# Nanobody variants against an Rrf2 family transcriptional regulator from Chloroflexota

Target sequence (possibly a single domain): MSMLLTKKADYGIRIVLELSKMPSGTLISTKELARRQGIPLPFLSKIVAELASAQILETKRGAKGGVKLSVSPEAISLLDIMEAVDGPVGLSYCAVEPGRCHREPHCSIRCCLMKVQETLRNELQNISIASLVQTESTLQS

Starting nanobody, numbered sequentially along the chain: QVQLQESGGGLVQAGGSLRLSCAASGSTVSTSVVTWYRQAPGKQREWVATMRTDGKTYYASSVEGRFTLSRDNAKNTVYLQMNSLKPEDTAVYYCNLKDGYGTYWGQGTQVTVSS

Modelled complex:
Amino acid sequence: MSMLLTKKADYGIRIVLELSKMPSGTLISTKELARRQGIPLPFLSKIVAELASAQILETKRGAKGGVKLSVSPEAISLLDIMEAVDGPVGLSYCAVEPGRCHREPHCSIRCCLMKVQETLRNELQNISIASLVQTESTLQS
Amino acid sequence: QVQLQESGGGLVQAGGSLRLSCAASGSTVSTSVVTWYRQAPGKQREWVATMRTDGKTYYASSVEGRFTLSRDNAKNTVYLQMNSLKPEDTAVYYCNLKDGYGTYWGQGTQVTVSS
């Protein structure tokens, strides 16, 4: 049942949040990040690759290598992370892939779901990772 | 259909300035997140700057203090003012727009900074 975040999106948000709490420019190995988050290393490596391809993370190879943010936490939204690992966020194939349904543009279902999708995407876009760090600090005080 | 038209690239000497424009049609910049990326030959595309819907701007450390985002809602256009340009700023610059319906890319504009 099926309006849930995927495991990839959930873990992607969690690792970006973890990185955002570190000093700016801090590198951490994928292995150590996986250990901290309790995520299987092969799965985390895939998530890191997808986030790097989306320019949310930067990776460095070698003994001094690791993973760091490539974008400030204030400029990273939940929407950015979800779309980096899962593709376009939407409510139906017609809404996320124009031309997929032969009934476009006269479909009343598409018309209504586009409005709902707009609201959903805007709410996710307005939640920055920096705001989650701040909310977490408030909840812990 | 959303289209992004980038312009304002070119050749400039180090220390010079350029202003890039990203004009949108089919979407509204004032209710969208607009991001500039750049890609130098042989390098990965990198984040440059983001304007969020509330108008706040954020910059990569390599460009902060030299580059400034602004927008003109009447022209539905976002600008990247690039001052004190360095040879390291040489790249193709891409505009990215995320609105309530999707994510869209421009075709890119070349910026070349000669020493």
């Amino acid at each position: 049942m099926s309006m849930l975040l995927t495991k990839k999106a959930d873990y992607g948000i969690r690792i970006v949040l973890e990185l955002s709490k570190m000093p700016s420019g801090t590198l951490i190995s994928t292995k150590e990040l996986a250990r901290r988050q309790g995520i299987p290393l092969p799965f985390l490596s895939k998530i890191v690759a997808e986030l790097a391809s989306a320019q949310i993370l930067e990776t460095k190879r070698g003994a001094k290598g690791g993973v760091k943010l490539s974008v400030s936490p204030e400029a990273i939204s939940l929407l950015d992370i979800m779309e980096a690992v899962d593709g376009p966020v939407g409510l139906s194939y017609c809404a996320v892939e124009p031309g997929r349904c032969h009934r476009e543009p006269h479909c009343s279902i598409r018309c209504c779901l586009m409005k709902v999708q707009e609201t959903l995407r805007n709410e996710l876009q307005n939640i920055s990772i920096a705001s989650l760090v701040q909310t977490e600090s408030t909840l812990q005080s | 259909q959303v289209q992004l038209q980038e312009s304002g690239g070119g050749l400039v000497q180090a220390g010079g300035s350029l202003r890039l424009s990203c004009a949108a049609s089919g979407s509204t910049v004032s209710t969208s997140v607009v991001t500039w990326y750049r890609q130098a030959p042989g390098k990965q595309r990198e984040w440059v700057a983001t304007m969020r819907t509330d108008g706040k701007t954020y910059y990569a450390s390599s460009v902060e203090g030299r580059f400034t985002l602004s927008r003109d809602n009447a022209k539905n256009t976002v600008y990247l003012q690039m001052n004190s340009l360095k040879p390291e700023d040489t790249a193709v610059y891409y505009c990215n727009l995320k609105d309530g319906y999707g994510t869209y890319w421009g075709q890119g504009t070349q910026v070349t900074v000669s020493s």

All structures and binding effects here are computed estimates that only experiments could confirm.

## V33Y/Y58K

With V33Y/Y58K in place, the binder was predicted to fall far short of the running best, which was the starting design. Binder V33 in CDR1 had rested against target Q125, and binder Y58 in CDR2 against target E74 and A75. The variant could not be placed reliably on the target. Tyrosine may have been too bulky at 33, or lysine a poor substitute for the flat ring at 58.

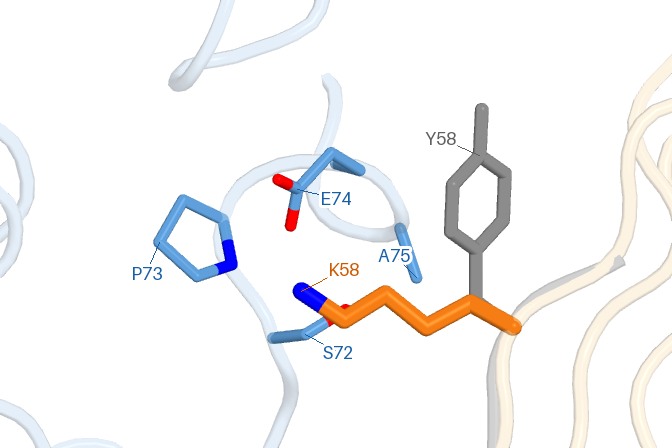
Y58K near target E74 and A75, with the variant overlaid on the earlier pose (old side chain gray, new one orange, target residues blue). In every panel, a dashed line is a polar contact in that particular model; the description keeps to bonds found in a majority of the models.

## R52L/D99I

For R52L/D99I, the computed call was binding much weaker than that of the running best. Binder R52 in CDR2 had hydrogen-bonded to the backbone of target Q125 and N126, while the backbone of binder D99 in CDR3 bonded to target R121. No dependable pose emerged. Both edits put hydrophobic groups in polar surroundings, and neither could be singled out.

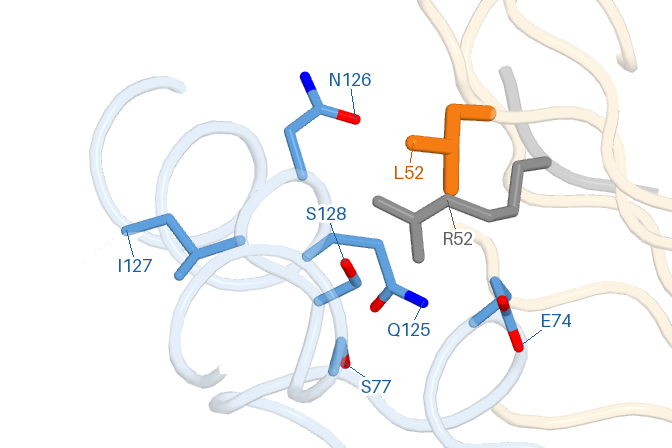
R52L near target E74, Q125 and N126.

## D99E/G100L

D99E/G100L sharply weakened predicted binding. These neighboring CDR3 residues had both hydrogen-bonded to target R121 through their backbones, and the variant's placement was uncertain. Such bonds depend on loop shape, so a side chain can disturb them without taking part. Glutamate preserved the charge at 99, whereas leucine added bulk and restricted the backbone at 100.

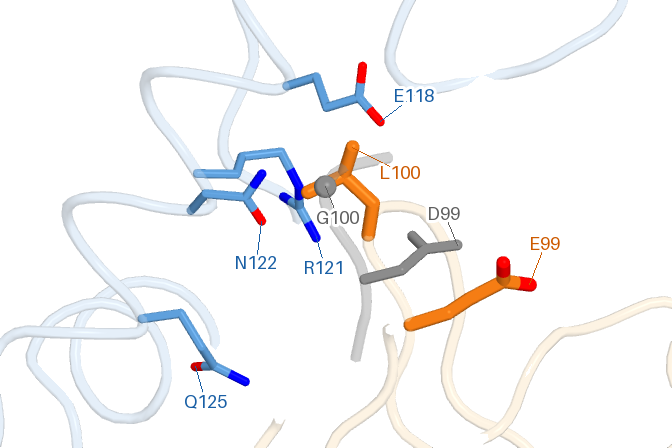
D99E/G100L near target E118, R121 and Q125.

## T53W/Y101Q

T53W/Y101Q was likely a major setback for binding. Binder T53 in CDR2 had only grazed target N126, but binder Y101 in CDR3 had lain against target M114 and E118 and hydrogen-bonded to the latter. The modelling did not settle on a complex. Glutamine can form hydrogen bonds but lacks tyrosine's broad packing surface, and tryptophan at 53 may also have crowded the target.

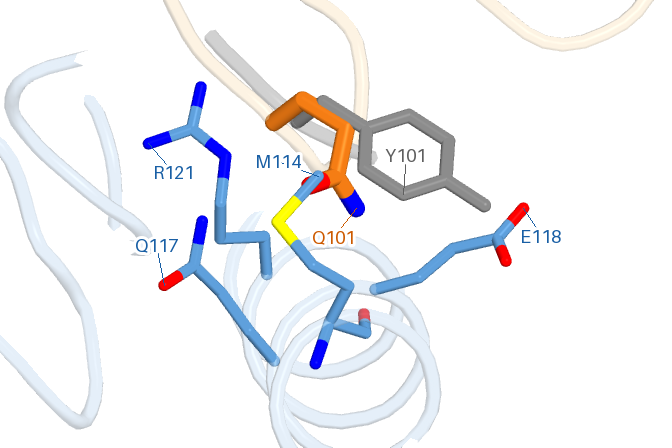
Y101Q near target M114 and E118, with the variant overlaid on the earlier pose.

## K98A

Per the model, K98A probably lowered affinity for the target by a wide margin. Binder K98 in CDR3 had lain along target L79, formed salt bridges with D80 and E83, and bonded through its backbone to Q125. With alanine there, no convincing pose remained. Lysine appeared well suited to this spot, offering a hydrocarbon stem to the leucine and a positive tip to the acids.

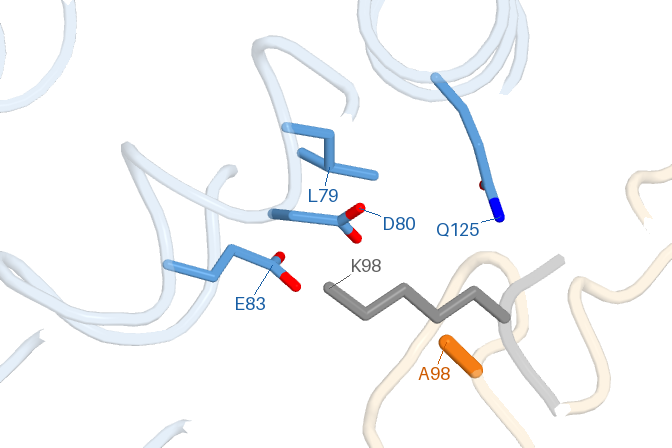
K98A near target L79, D80 and E83.

## G100R/T103S

Judged against the running best, G100R/T103S conferred greatly diminished predicted binding. The backbone of binder G100 had bonded to target R121, and binder T103, also in CDR3, to target E83. The variant had no well-defined position on the target. Serine retained a hydroxyl, while arginine brought bulk and positive charge close to target R121. G100R was thus the likelier cause on chemical grounds, though it was not isolated.

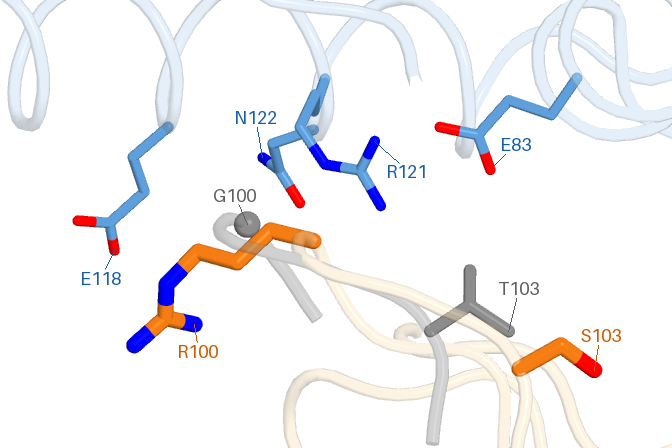
G100R/T103S near target E83 and R121.

## R52Y/Y58F

Carrying R52Y/Y58F, the binder appeared in the model to bind far less well than the running best. The contacts of binder R52 with the backbone of target Q125 and N126, and of binder Y58 with target E74 and A75, gave way to an uncertain pose. Position 58 lost only a hydroxyl, whereas position 52 exchanged a flexible cation for a rigid ring, which may have fitted poorly.

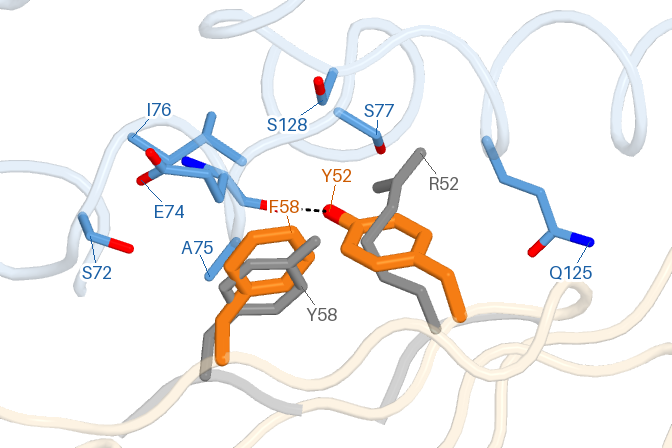
R52Y/Y58F near target E74, A75 and Q125.

## G100L

The computed verdict on G100L alone was a large loss against the running best. Binder G100 had offered its backbone to target R121, and the leucine variant again lacked a trustworthy pose. This edit was therefore enough to account for the D99E/G100L result, leaving the effect of D99E unknown. Together with G100R/T103S, it suggested that the loop needed glycine's small size or backbone freedom.

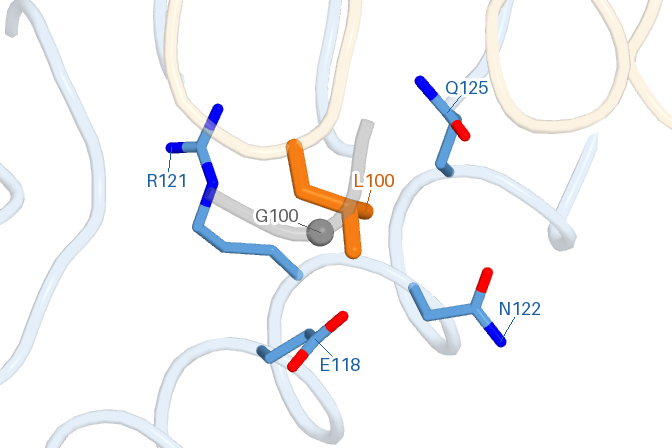
G100L near target E118, R121 and N122.

## R52K/T103I

R52K/T103I greatly reduced predicted binding. Binder R52 had reached the backbone of target Q125 and N126, and binder T103 had bonded to target E83, but the variant could not be positioned with confidence. Lysine kept the positive charge at 52. Isoleucine kept threonine's branched shape at 103 but had no hydroxyl to offer a carboxylate.

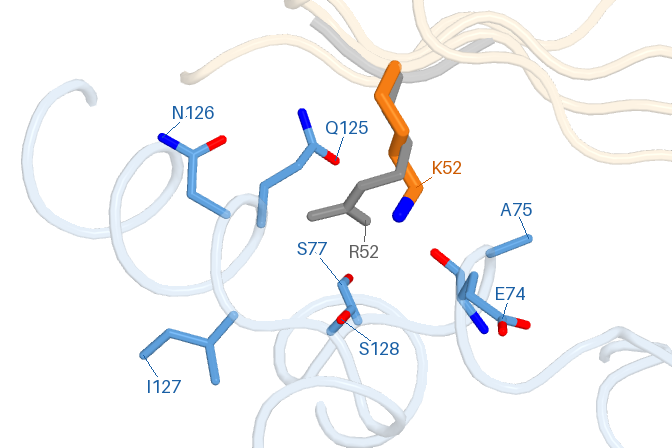
R52K near target E74, Q125 and N126, with the variant overlaid on the earlier pose.

## R52K

R52K alone was likely a clear improvement in binding, and it became the running best. Where arginine had bonded to the backbone of target Q125 and N126, binder K52 bonded to the backbone of target E74. The original bonds were evidently replaceable, and lysine's compact charged tip may have suited its new partner better. The comparison also implicated T103I in the preceding loss, plausibly through removal of the bond to target E83.

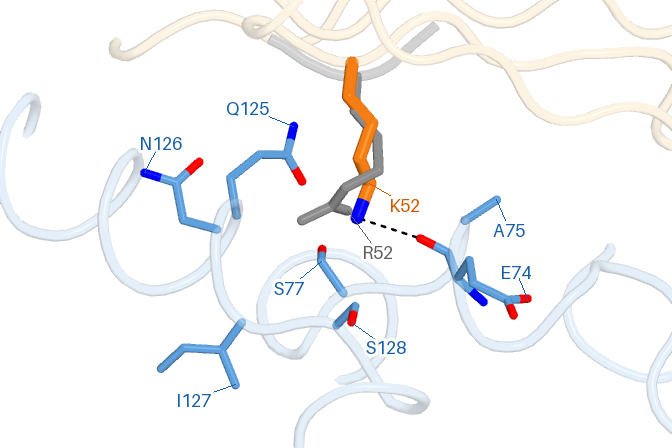
R52K near target E74, A75, Q125 and N126.

## K56R/Y58F

According to the model, K56R/Y58F probably left affinity about where the running best had it, and the edits were not retained. Binder position 56 in CDR2 made no persistent target contact as either lysine or arginine. Binder F58 still lay against target E74, although the contact with A75 dropped out. The tyrosine hydroxyl thus seemed dispensable, which pointed toward R52Y in the earlier R52Y/Y58F loss.

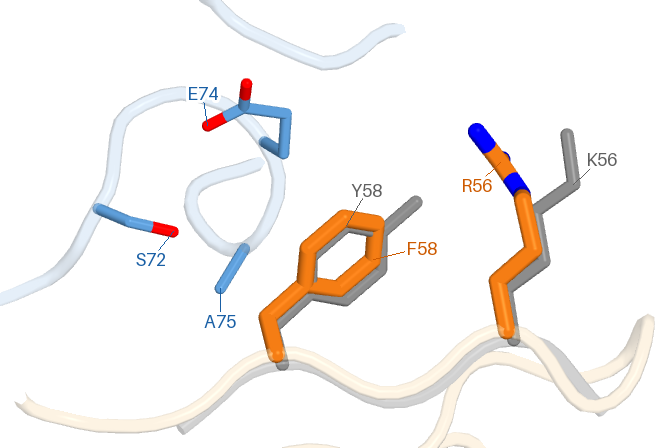
K56R/Y58F near target S72, E74 and A75.

## G102W

Relative to the running best, G102W gave much poorer predicted binding. Binder G102 in CDR3 had been another backbone partner of target R121, and the tryptophan variant yielded no reliable complex. As at position 100, a large side chain may have obstructed the close approach or altered the loop shape that this bond required.

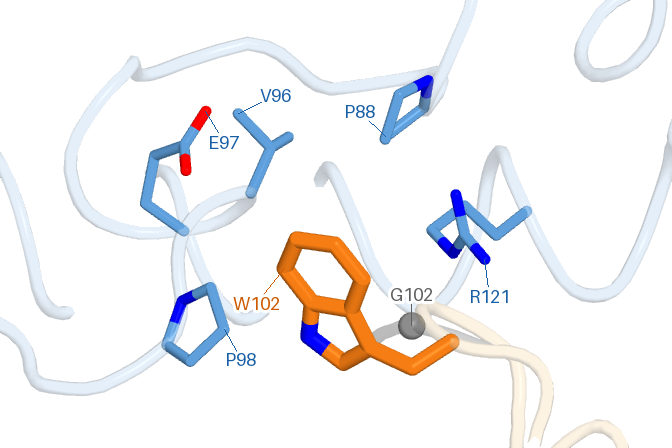
G102W near target P88, V96 and R121.

## Y58H/K98Y

With Y58H/K98Y, the binder was expected to underperform the running best severely. Binder Y58 had contacted target E74 and A75, while binder K98 lay against target L79 and Q125 and paired with D80 and E83. The variant's pose was unresolved. Tyrosine cannot form those salt bridges, an explanation consistent with K98A, but the smaller, more polar histidine at 58 may have contributed.

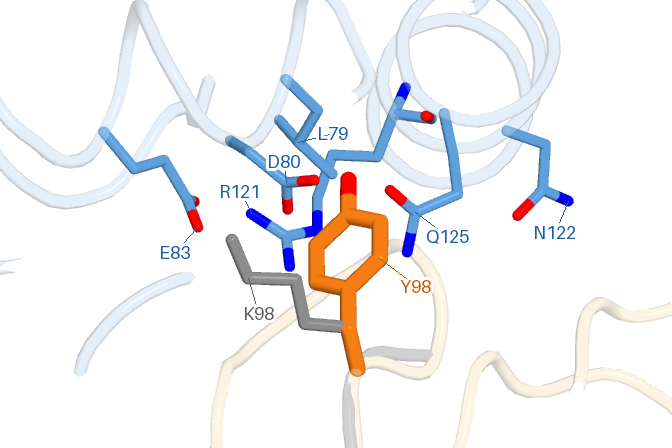
K98Y near target L79, D80 and E83, with the variant overlaid on the earlier pose.

## K98R/D99Y

For K98R/D99Y, the prediction was binding far below that of the running best. Neither the salt bridges from binder K98 to target D80 and E83 nor the backbone bond from binder D99 to target R121 could be assessed, because no firm pose was found. Arginine preserved the charge, so charge at 98 was not sufficient here. Its broader tip may have fitted badly, or tyrosine at 99 may have distorted the loop.

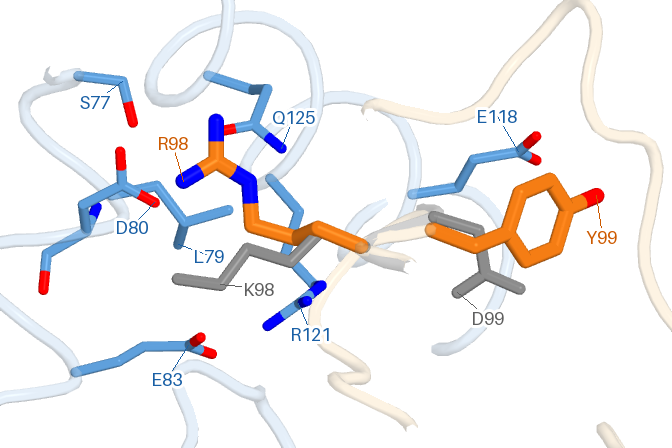
K98R/D99Y near target D80, E83 and R121.

## V33T/T53M

V33T/T53M plainly improved predicted binding and became the running best, with R52K retained. Binder V33 had simply touched target Q125, whereas the similarly sized T33 hydrogen-bonded to it. Binder M53 lay against target N122 and Q125, where threonine had only brushed N126, and the backbone of binder D99 gained a bond to Q125. Flexible methionine may have followed the helix surface while threonine supplied a polar partner, but their contributions were not separated.

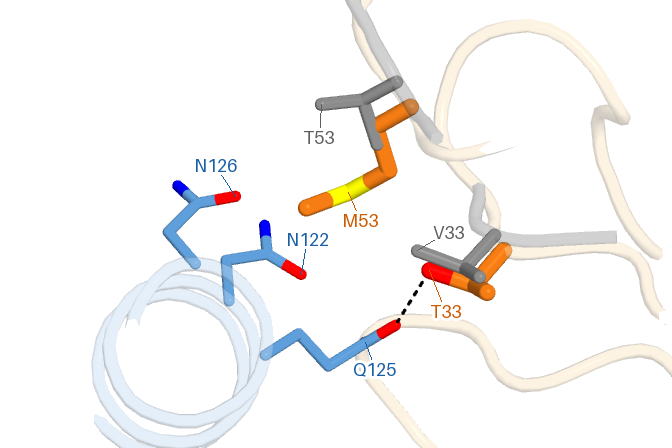
V33T/T53M near target N122, Q125 and N126.

## Final design

The best design overall carried V33T/R52K/T53M. It was predicted to bind better than the starting nanobody, with moderate confidence in the modelled interface.

Final sequence: QVQLQESGGGLVQAGGSLRLSCAASGSTVSTSTVTWYRQAPGKQREWVATMKMDGKTYYASSVEGRFTLSRDNAKNTVYLQMNSLKPEDTAVYYCNLKDGYGTYWGQGTQVTVSS

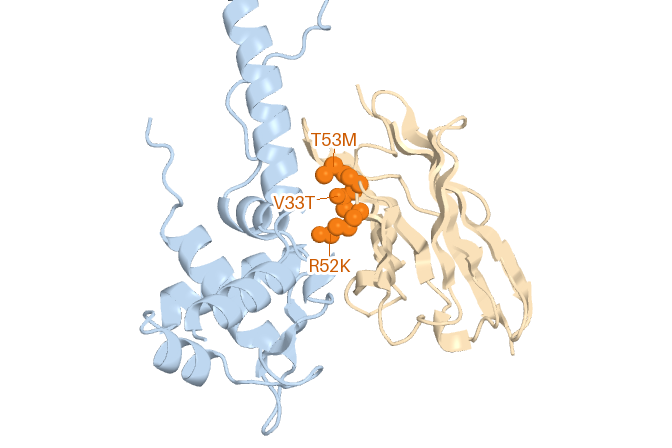
The final complex, with the target pale blue, the binder pale orange and the side chains that differ from the start as orange spheres.

## What the predictions favor

The predictions favored a conserved CDR3 against this largely helical site. Binder position 98 was best served by lysine, reaching past target L79 to D80 and E83. Positions 100 and 102 favored glycine, with their backbones and that of D99 engaging target R121. Binder Y101 covered target M114 and E118, and T103 supplied a hydroxyl to E83, although these positions and D99 were only edited in combination.

The predicted gains lay in CDR1 and CDR2: lysine at 52 for the backbone of target E74, and a small polar threonine at 33 together with a flexible methionine at 53 around target Q125. Position 58 accepted tyrosine or phenylalanine against target E74. Binder framework residues Y37 and R45 met target Q55, W47 covered V71, S72 and A75, and CDR2 residue T50 touched A75, but none was varied.

The predictions argued most directly against bulk at binder positions 100 and 102, truncation of K98 and isoleucine at 103. Large aromatics at 33, 52, 53, 98 or 99 also warranted caution, though each was seen only alongside another edit.